Designing a minibinder against the OV-16 antigen

The target is the OV-16 antigen: MAEDVAGKFKEAGIVPDVLDKAPTEKLEVLFPGKPAVSLGDIFHTLDVRHAPKVSYPGKEGHYYSLIMIDPDNLSRENPCQAEWIQWMVLNIPYDAISAGMMSRHLVGYMIPGPQPRTGLHRFVFLLFEHHMRKLNQPSIKSRAKFKVREFMAKHKLSDPVAGNYFLSQHEG

The starting minibinder is: GIKFSPEEKEDQKWLIRQALYYAANEKGEDPEEVTDEIVEAYLEELEKLGGKEFKEKFLDVIRPFLEDSGRLESFLKR

Co-folded model of the target and the binder:
């Protein structure tokens, strides 16, 4: 039975907060020693201190780009710094994404760390397939106020082919 | 002026933890070694400086994290 990825993205408000259309496939996201992320699971911040293994069955010759964001920075109720880039790896070859091997990140993995008293944050993974071409993206100077929609428009990207998300909050 | 409240102390600990995570990443060290005990001990050492020196050293410690996260300007406007 196929998982309802689009339904979960809409239920969590990621559509329309971040995207116009949800991905239809669940992205495999595995933190060390933990079960794979399952659309909206709550993770303790201590469990996400390492970049996860992210994999997808890549099509030969194609390139992929991974973006991880927090749309709830500073909080869900006051997202004045959204969308906050947690991790960005562009131009991943098909064999690397299939093997779950990430290298040469454009924006390094930032350990999820919701501020005290900001409630649950959504940490969203989006995978883009951009055929046999590479994106030409200059360095990004700030993690704050990123706009996935603008990035998609700039690079003429189709909707993400796969995605996932988890929830986390400050524990004390 | 600095306002002391439970939220401000908790925020100071949060900032120290983020700074220590950033430093661990820069050195290729395991972030699991940044424990609550280490964060609290670090903040206690800074607090011994007192007054203006505490504030200056605290900023020095968290500055790399603030710069990497794009939060430095916002923090300085407080």
């Amino acid at each position: 039975m196929a998982e309802d990825v689009a339904g979960k993205f809409k239920e969590a408000g990621i559509v329309p907060d971040v995207l116009d259309k949800a991905p239809t496939e669940k992205l495999e996201v595995l933190f060390p020693g933990k079960p794979a992320v399952s659309l909206g699971d709550i993770f303790h911040t201590l469990d996400v201190r390492h970049a996860p293994k992210v994999s997808y069955p890549g099509k030969e010759g194609h390139y992929y780009s991974l973006i991880m964001i927090d749309p709830d920075n500073l909080s869900r109720e006051n997202p004045c710094q959204a969308e906050w880039i947690q991790w960005m790896v562009l131009n991943i070859p098909y064999d690397a994404i299939s093997a779950g091997m990430m290298s040469r990140h454009l924006v390094g993995y930032m350990i999820p760390g919701p501020q005290p008293r900001t409630g649950l944050h959504r940490f969203v993974f989006l995978l883009f397939e951009h055929h046999m071409r590479k994106l030409n993206q200059p360095s990004i100077k700030s993690r704050a106020k990123f706009k996935v929609r603008e990035f998609m428009a700039k690079h003429k990207l189709s909707d993400p082919v796969a995605g996932n998300y988890f929830l986390s909050q400050h524990e004390g | 002026g600095i306002k002391f409240s439970p939220e401000e102390k908790e925020d100071q600990k949060w900032l120290i933890r983020q700074a220590l995570y950033y430093a661990a990443n820069e050195k290729g060290e395991d972030p699991e070694e940044v424990t609550d005990e280490i964060v609290e001990a670090y903040l206690e050492e800074l607090e011994k400086l007192g007054g203006k020196e505490f504030k200056e050293k605290f900023l020095d410690v968290i500055r790399p994290f603030l710069e990497d996260s794009g939060r430095l300007e916002s923090f300085l406007k407080r």

All structures and binding effects described here are computed predictions, not measurements.

1. What happens with E32Q, in a loop of the starting binder, our first template? Predicted binding is weaker. The binder's Glu32 rests against the target's Arg49. Glutamine keeps that contact and also reaches the target's His50, while the binder's Glu10 gains packing against the target's His170. The extra contacts do not explain the decline, but glutamine lacks a negative charge, which plausibly helps beside a positive arginine. Glu32 stays.

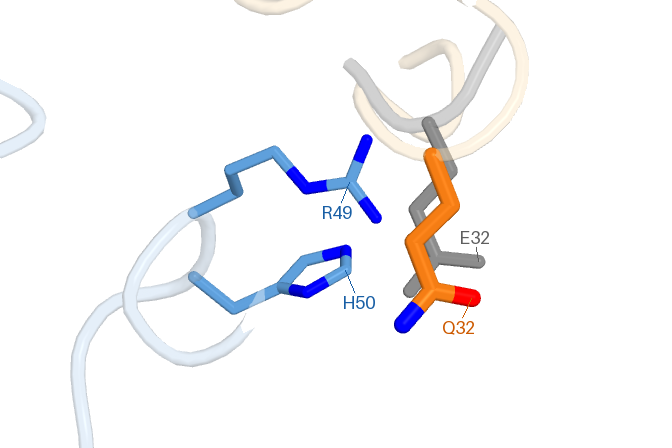
E32Q beside Arg49 and His50, with the old side chain in gray, the new one in orange and target residues in blue. In every panel, a dashed line is a polar contact in that particular model; only those that persist from model to model count as bonds in the text.

2. How does D30P, in the same loop, compare? It makes predicted binding much weaker. The binder's Asp30 hydrogen-bonds to the target's His50, and with proline in its place the binder has no reliable modelled position on the target. Proline's side chain cannot make that bond, and its ring restricts the backbone, so either effect could be responsible. The template is unchanged.

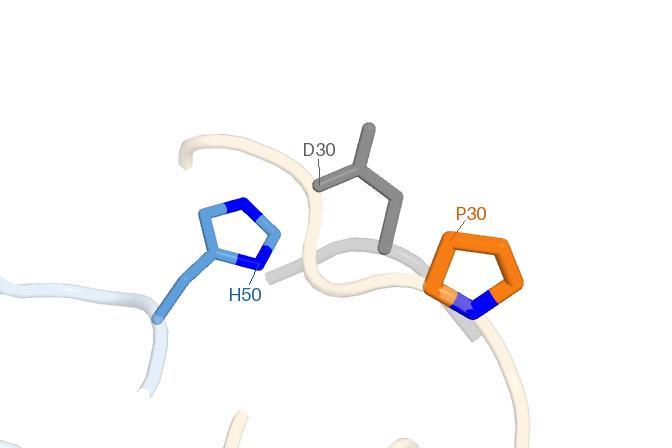
D30P near the target's His50, with the variant superimposed on the template's pose.

3. What does P31N do at the neighboring loop position? The result is weaker predicted binding. The binder's Pro31 nestles against the target's Arg49, His50 and Ile111. Asparagine still touches Arg49 and adds hydrogen bonding to it, but leaves His50 and Ile111. The new polar contacts apparently cannot make up for a compact, rigid ring that fits against this whole patch, so proline remains.

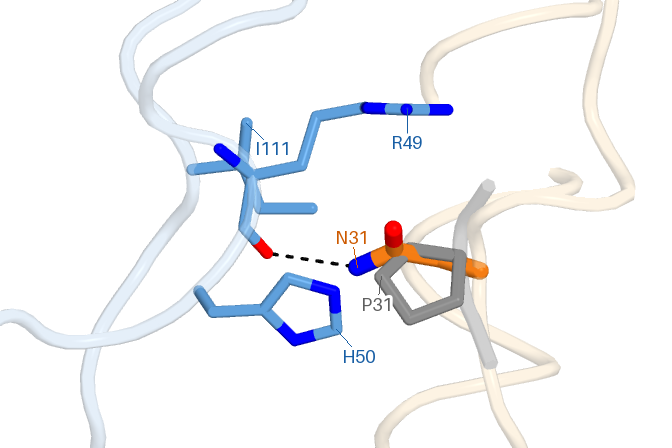
P31N with the target's Arg49, His50 and Ile111.

4. What follows from W14Q, in the binder's first helix? Predicted binding becomes much weaker. The binder's Trp14 hydrogen-bonds to the target's backbone at Gly113 and Pro114, and lies against Gln115 and Pro116. The glutamine variant has no dependable docked arrangement. Glutamine can donate hydrogen bonds too, which suggests that the tryptophan's broad ring, or the way it aims its NH group, matters. The mutation is dropped.

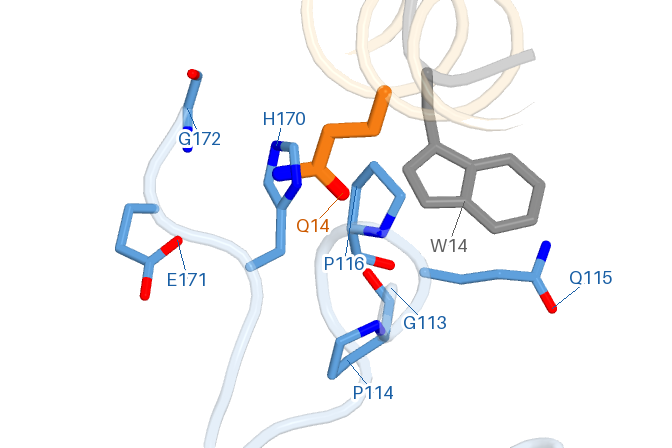
W14Q superimposed on the template's pose, with the target's Gly113 to Pro116 and His170 to Gly172.

5. And what of W14R, at the same position? This mutation also leaves predicted binding much weaker, with no trustworthy placement of the binder. Arginine offers length and hydrogen-bond donors, but it is flexible and lacks the aromatic face that Trp14 presents to the target's Gln115 and Pro116. Its charge may be unwelcome near the target's Arg117, although neutral glutamine also fared badly, so the missing ring is the simpler inference. Trp14 is retained.

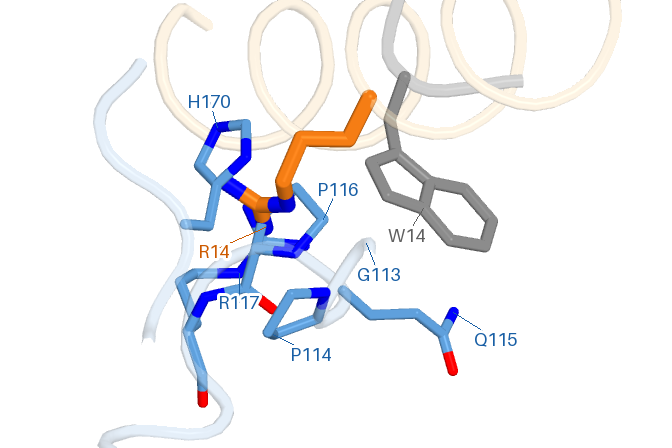
W14R superimposed on the template's pose, with the target's Gly113 to Arg117 and His170.

6. Further along the first helix, what is the effect of Y21Q? Predicted binding weakens. The binder's Tyr21 leans on the target's Arg49 and Ile111, whereas glutamine hydrogen-bonds to Arg49 and loses the packing. The backbones of binder residues Pro31 and Glu32 also pick up hydrogen bonds to Arg49, but the binder's Arg17 ends up near that like charge. An aromatic ring probably serves this mix of arginine and hydrophobic surface better than an amide does. The template keeps tyrosine.

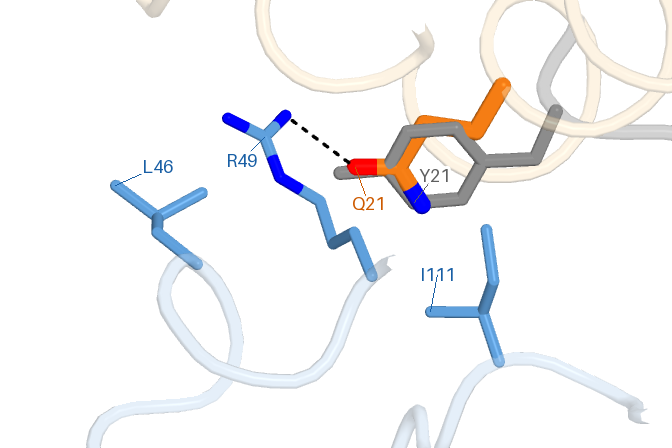
Y21Q among the target's Leu46, Arg49 and Ile111.

7. Where does R71Q, in the binder's fourth helix, take us? It gives stronger predicted binding. The binder's Arg71 hydrogen-bonds to the target's Asn73 and lies against Trp84. Glutamine preserves the Trp84 contact and bonds to the target's Gln81 instead; elsewhere, the binder's Glu32 gains packing on the target's His50. A shorter, neutral side chain may suit a region that already holds the target's positive Lys141 and Arg143, though the contacts do not establish that. The R71Q design becomes the template.

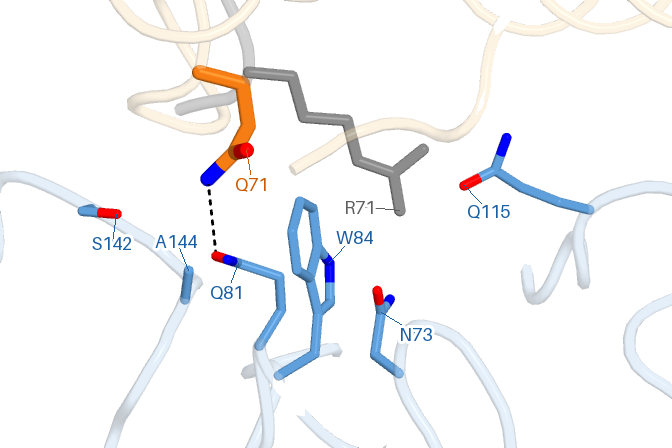
R71Q with the target's Asn73, Gln81, Trp84, Gln115, Ser142 and Ala144.

8. How does E32Q fare on the template that carries Gln71? Predicted binding is again weaker. Here the binder's Glu32 touches the target's Arg49 and His50 and hydrogen-bonds to the histidine, while glutamine keeps only the Arg49 contact. Glutamine gained contact with His50 in trial 1 and loses it here, yet the outcome is the same. The common factor is the missing negative charge, making it the likelier cause. Glutamate is kept.

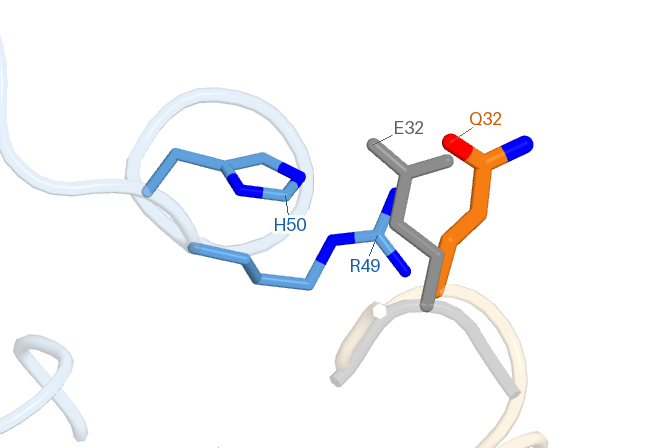
E32Q on the R71Q template, next to the target's Arg49 and His50.

9. What comes of G70K, in the loop between the binder's third and fourth helices? Weaker binding is predicted. The binder's Gly70 only grazes the target's Lys141 and Ser142, and lysine makes no lasting contact. The larger changes are nearby: the binder's Phe65 leaves the target's Met110, Asp68 loses its salt bridge to the target's Arg143, and Ser69 comes away from the target's Trp84. The binder's Trp14 gains packing on the target's Pro114 and His170, apparently too little to compensate. Glycine may allow a close turn that a long, positive side chain disrupts, so it stays.

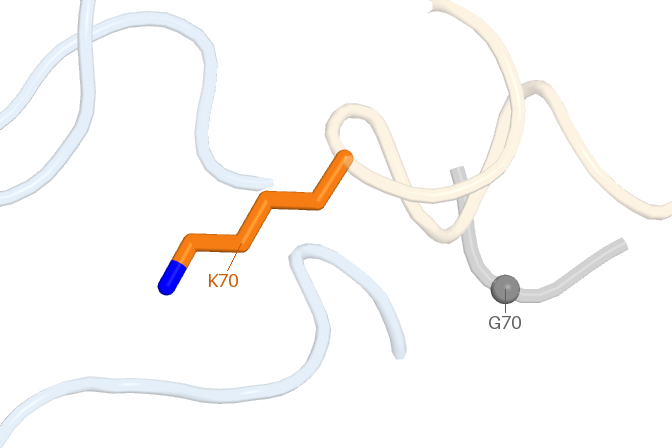
G70K, with the previous binder superimposed on the new pose and no target residue near enough to be drawn.

10. Back in the first helix, what does W14M bring? Predicted binding is much weaker, and the binder's position on the target is uncertain. Methionine is hydrophobic, but it cannot reproduce the hydrogen bonding of Trp14 to the target's backbone or its flat face against Gln115 and Pro116. With polar, charged and nonpolar replacements all faring poorly, the site seems to need tryptophan's combination of ring and donor. The template stands.

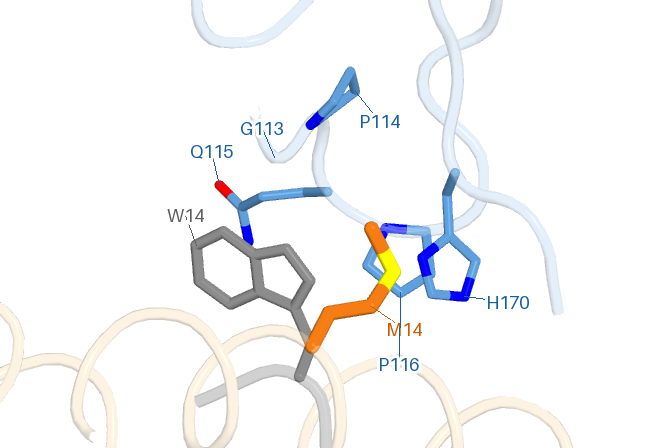
W14M superimposed on the template's pose, with the target's Gly113 to Pro116 and His170.

11. One helical turn away, how does Q18L perform? Here predicted binding turns much weaker. The binder's Gln18 just brushes the target's Ile111 and Gly113, yet the leucine variant yields no convincing docked structure. Such light contacts do not account for so large an effect. A branched, nonpolar side chain might crowd the target's backbone, but that is conjecture. Gln18 remains.

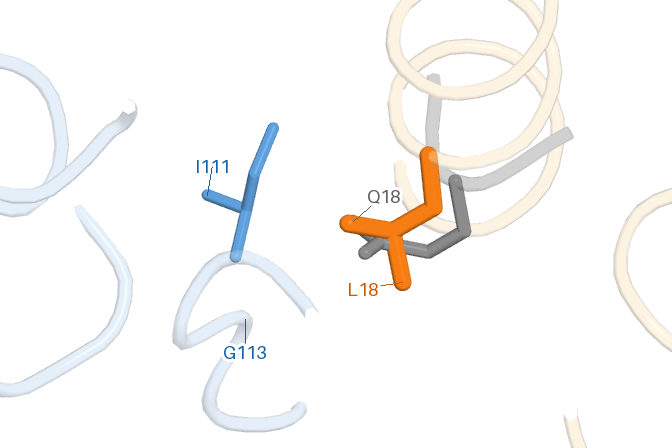
Q18L near the target's Ile111 and Gly113.

12. What about E8K, in a loop near the binder's amino terminus? Predicted binding is essentially unchanged. The binder's Glu8 has no persistent contact with the target, and lysine brings a positive charge near the target's Arg117. Like charges repel, but a flexible side chain at the edge of the interface can probably stay hydrated and pay little penalty. With nothing gained, the mutation is not adopted.

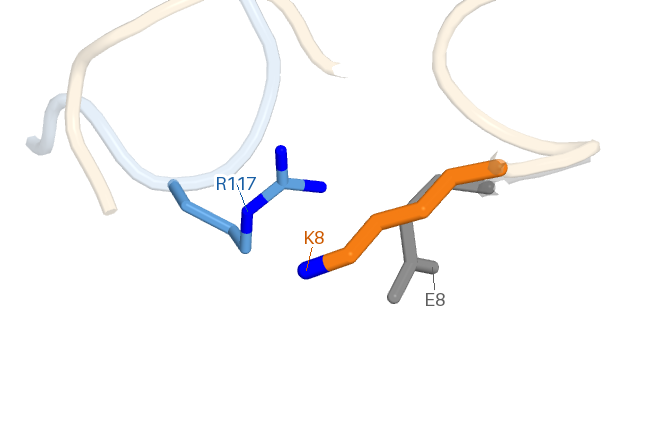
E8K and the target's Arg117.

13. How does the binder's loop respond to P31Y? The response is much weaker predicted binding. Tyrosine touches the target's Arg49, His50 and Ile111, as Pro31 does, and its backbone adds a hydrogen bond to Arg49. However, the binder's neighboring Glu32 loses both its packing and its hydrogen bond with His50. Together with P31N, this suggests that proline contributes a compact fit and holds the loop in shape, which merely touching the same residues cannot replace. Pro31 is preserved.

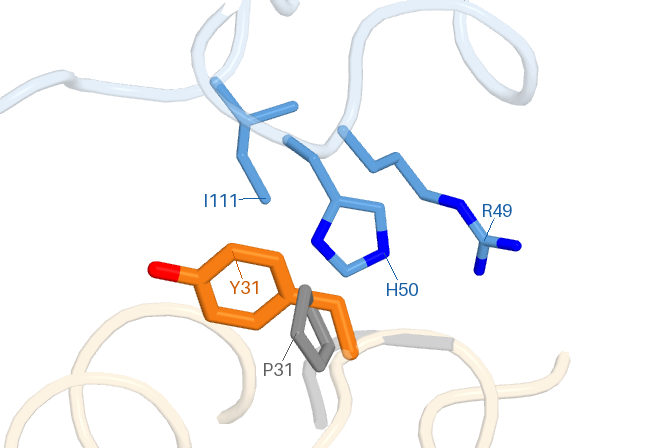
P31Y with the target's Arg49, His50 and Ile111.

14. What is the outcome of Y21E, in the first helix? Binding is predicted to be weaker. Glutamate forms a salt bridge with the target's Arg49, in place of the tyrosine's packing, and still touches Ile111. The backbones of the binder's Pro31 and Val34 gain hydrogen bonds to Arg49, but its Arg17 approaches that positive charge and its Glu32 loses the hydrogen bond to the target's His50. As with Y21Q, the contacts around Arg49 rearrange, and a polar interaction seems a poor exchange for the aromatic ring. Tyr21 stays in the template.

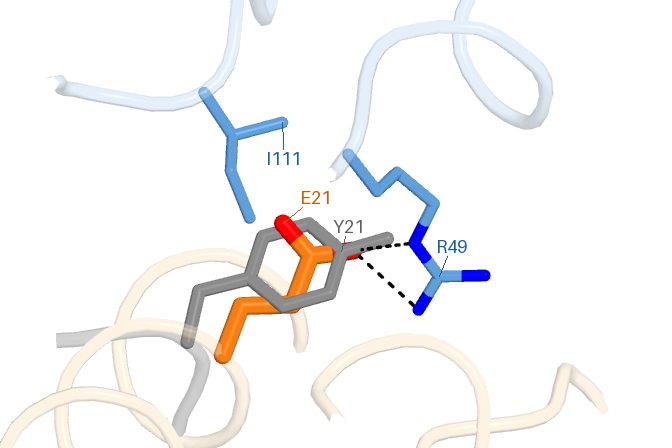
Y21E beside the target's Arg49 and Ile111.

15. What does S69A do in the binder's third helix? Predicted binding grows stronger. The binder's Ser69 sits against the target's Trp84, while its backbone hydrogen-bonds to the target's Ser142 and to the backbone of Arg143. Alanine retains all of this, so no new contact explains the gain. The serine hydroxyl has no evident partner on the target, and a methyl group probably sits more comfortably against tryptophan; alanine also tends to favor helices. S69A joins R71Q in the template.

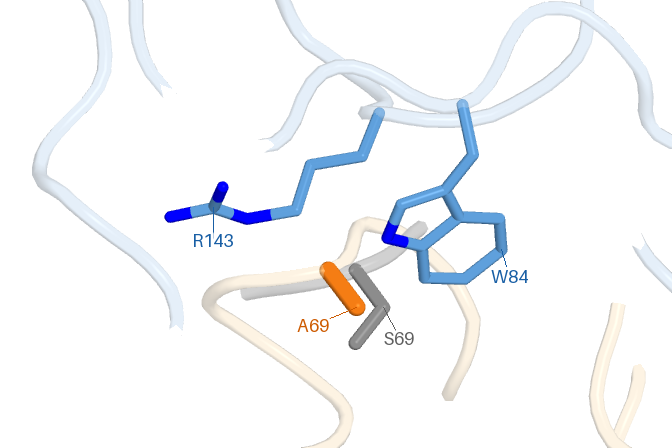
S69A with the target's Trp84 and Arg143.

The best design overall carries S69A+R71Q. Its predicted binding is much stronger than that of the starting binder, and its interface is modelled with confidence.

Its sequence is: GIKFSPEEKEDQKWLIRQALYYAANEKGEDPEEVTDEIVEAYLEELEKLGGKEFKEKFLDVIRPFLEDAGQLESFLKR

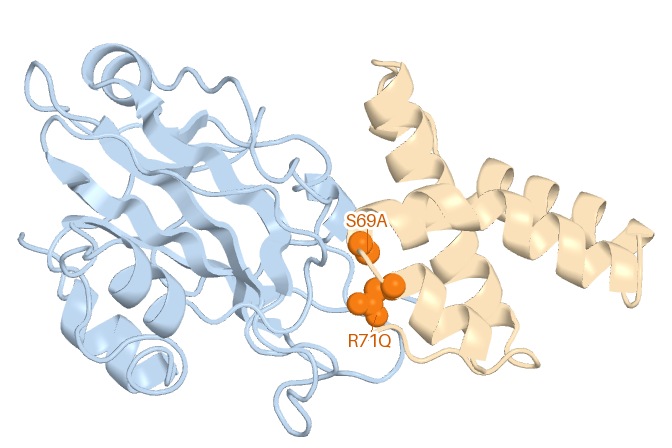
The final complex, with the target in pale blue, the binder in pale orange and the side chains that differ from the start as orange spheres.

What, then, does this target want from a binder? Along the target's loop from Gly113 to Arg117, the predictions favor tryptophan at binder position 14, supplying both a broad ring and a donor to the backbone. Glutamine is preferred to leucine at position 18, for unclear reasons. The binder's Glu10 and Asp11 form salt bridges with Arg117, although neither was mutated to test its contribution.

Around the target's Arg49, His50 and Ile111, the predictions favor an aromatic tyrosine at binder position 21 and a loop of Asp30, Pro31 and Glu32, with a compact, rigid residue between acidic ones. Trading either ring for a polar side chain is disfavored, even when it adds a hydrogen bond or salt bridge. So are proline at 30, a bulky tyrosine at 31 and a neutral glutamine at 32.

Against the target's Trp84, the predictions favor a small, nonpolar alanine at binder position 69 and a neutral glutamine at 71, whose packing persists in the final model although its hydrogen bond to Gln81 does not. Glycine at 70 appears to help keep the binder's Phe65 on the target's Met110 and its Asp68 paired with the target's Arg143, so lysine there is best avoided.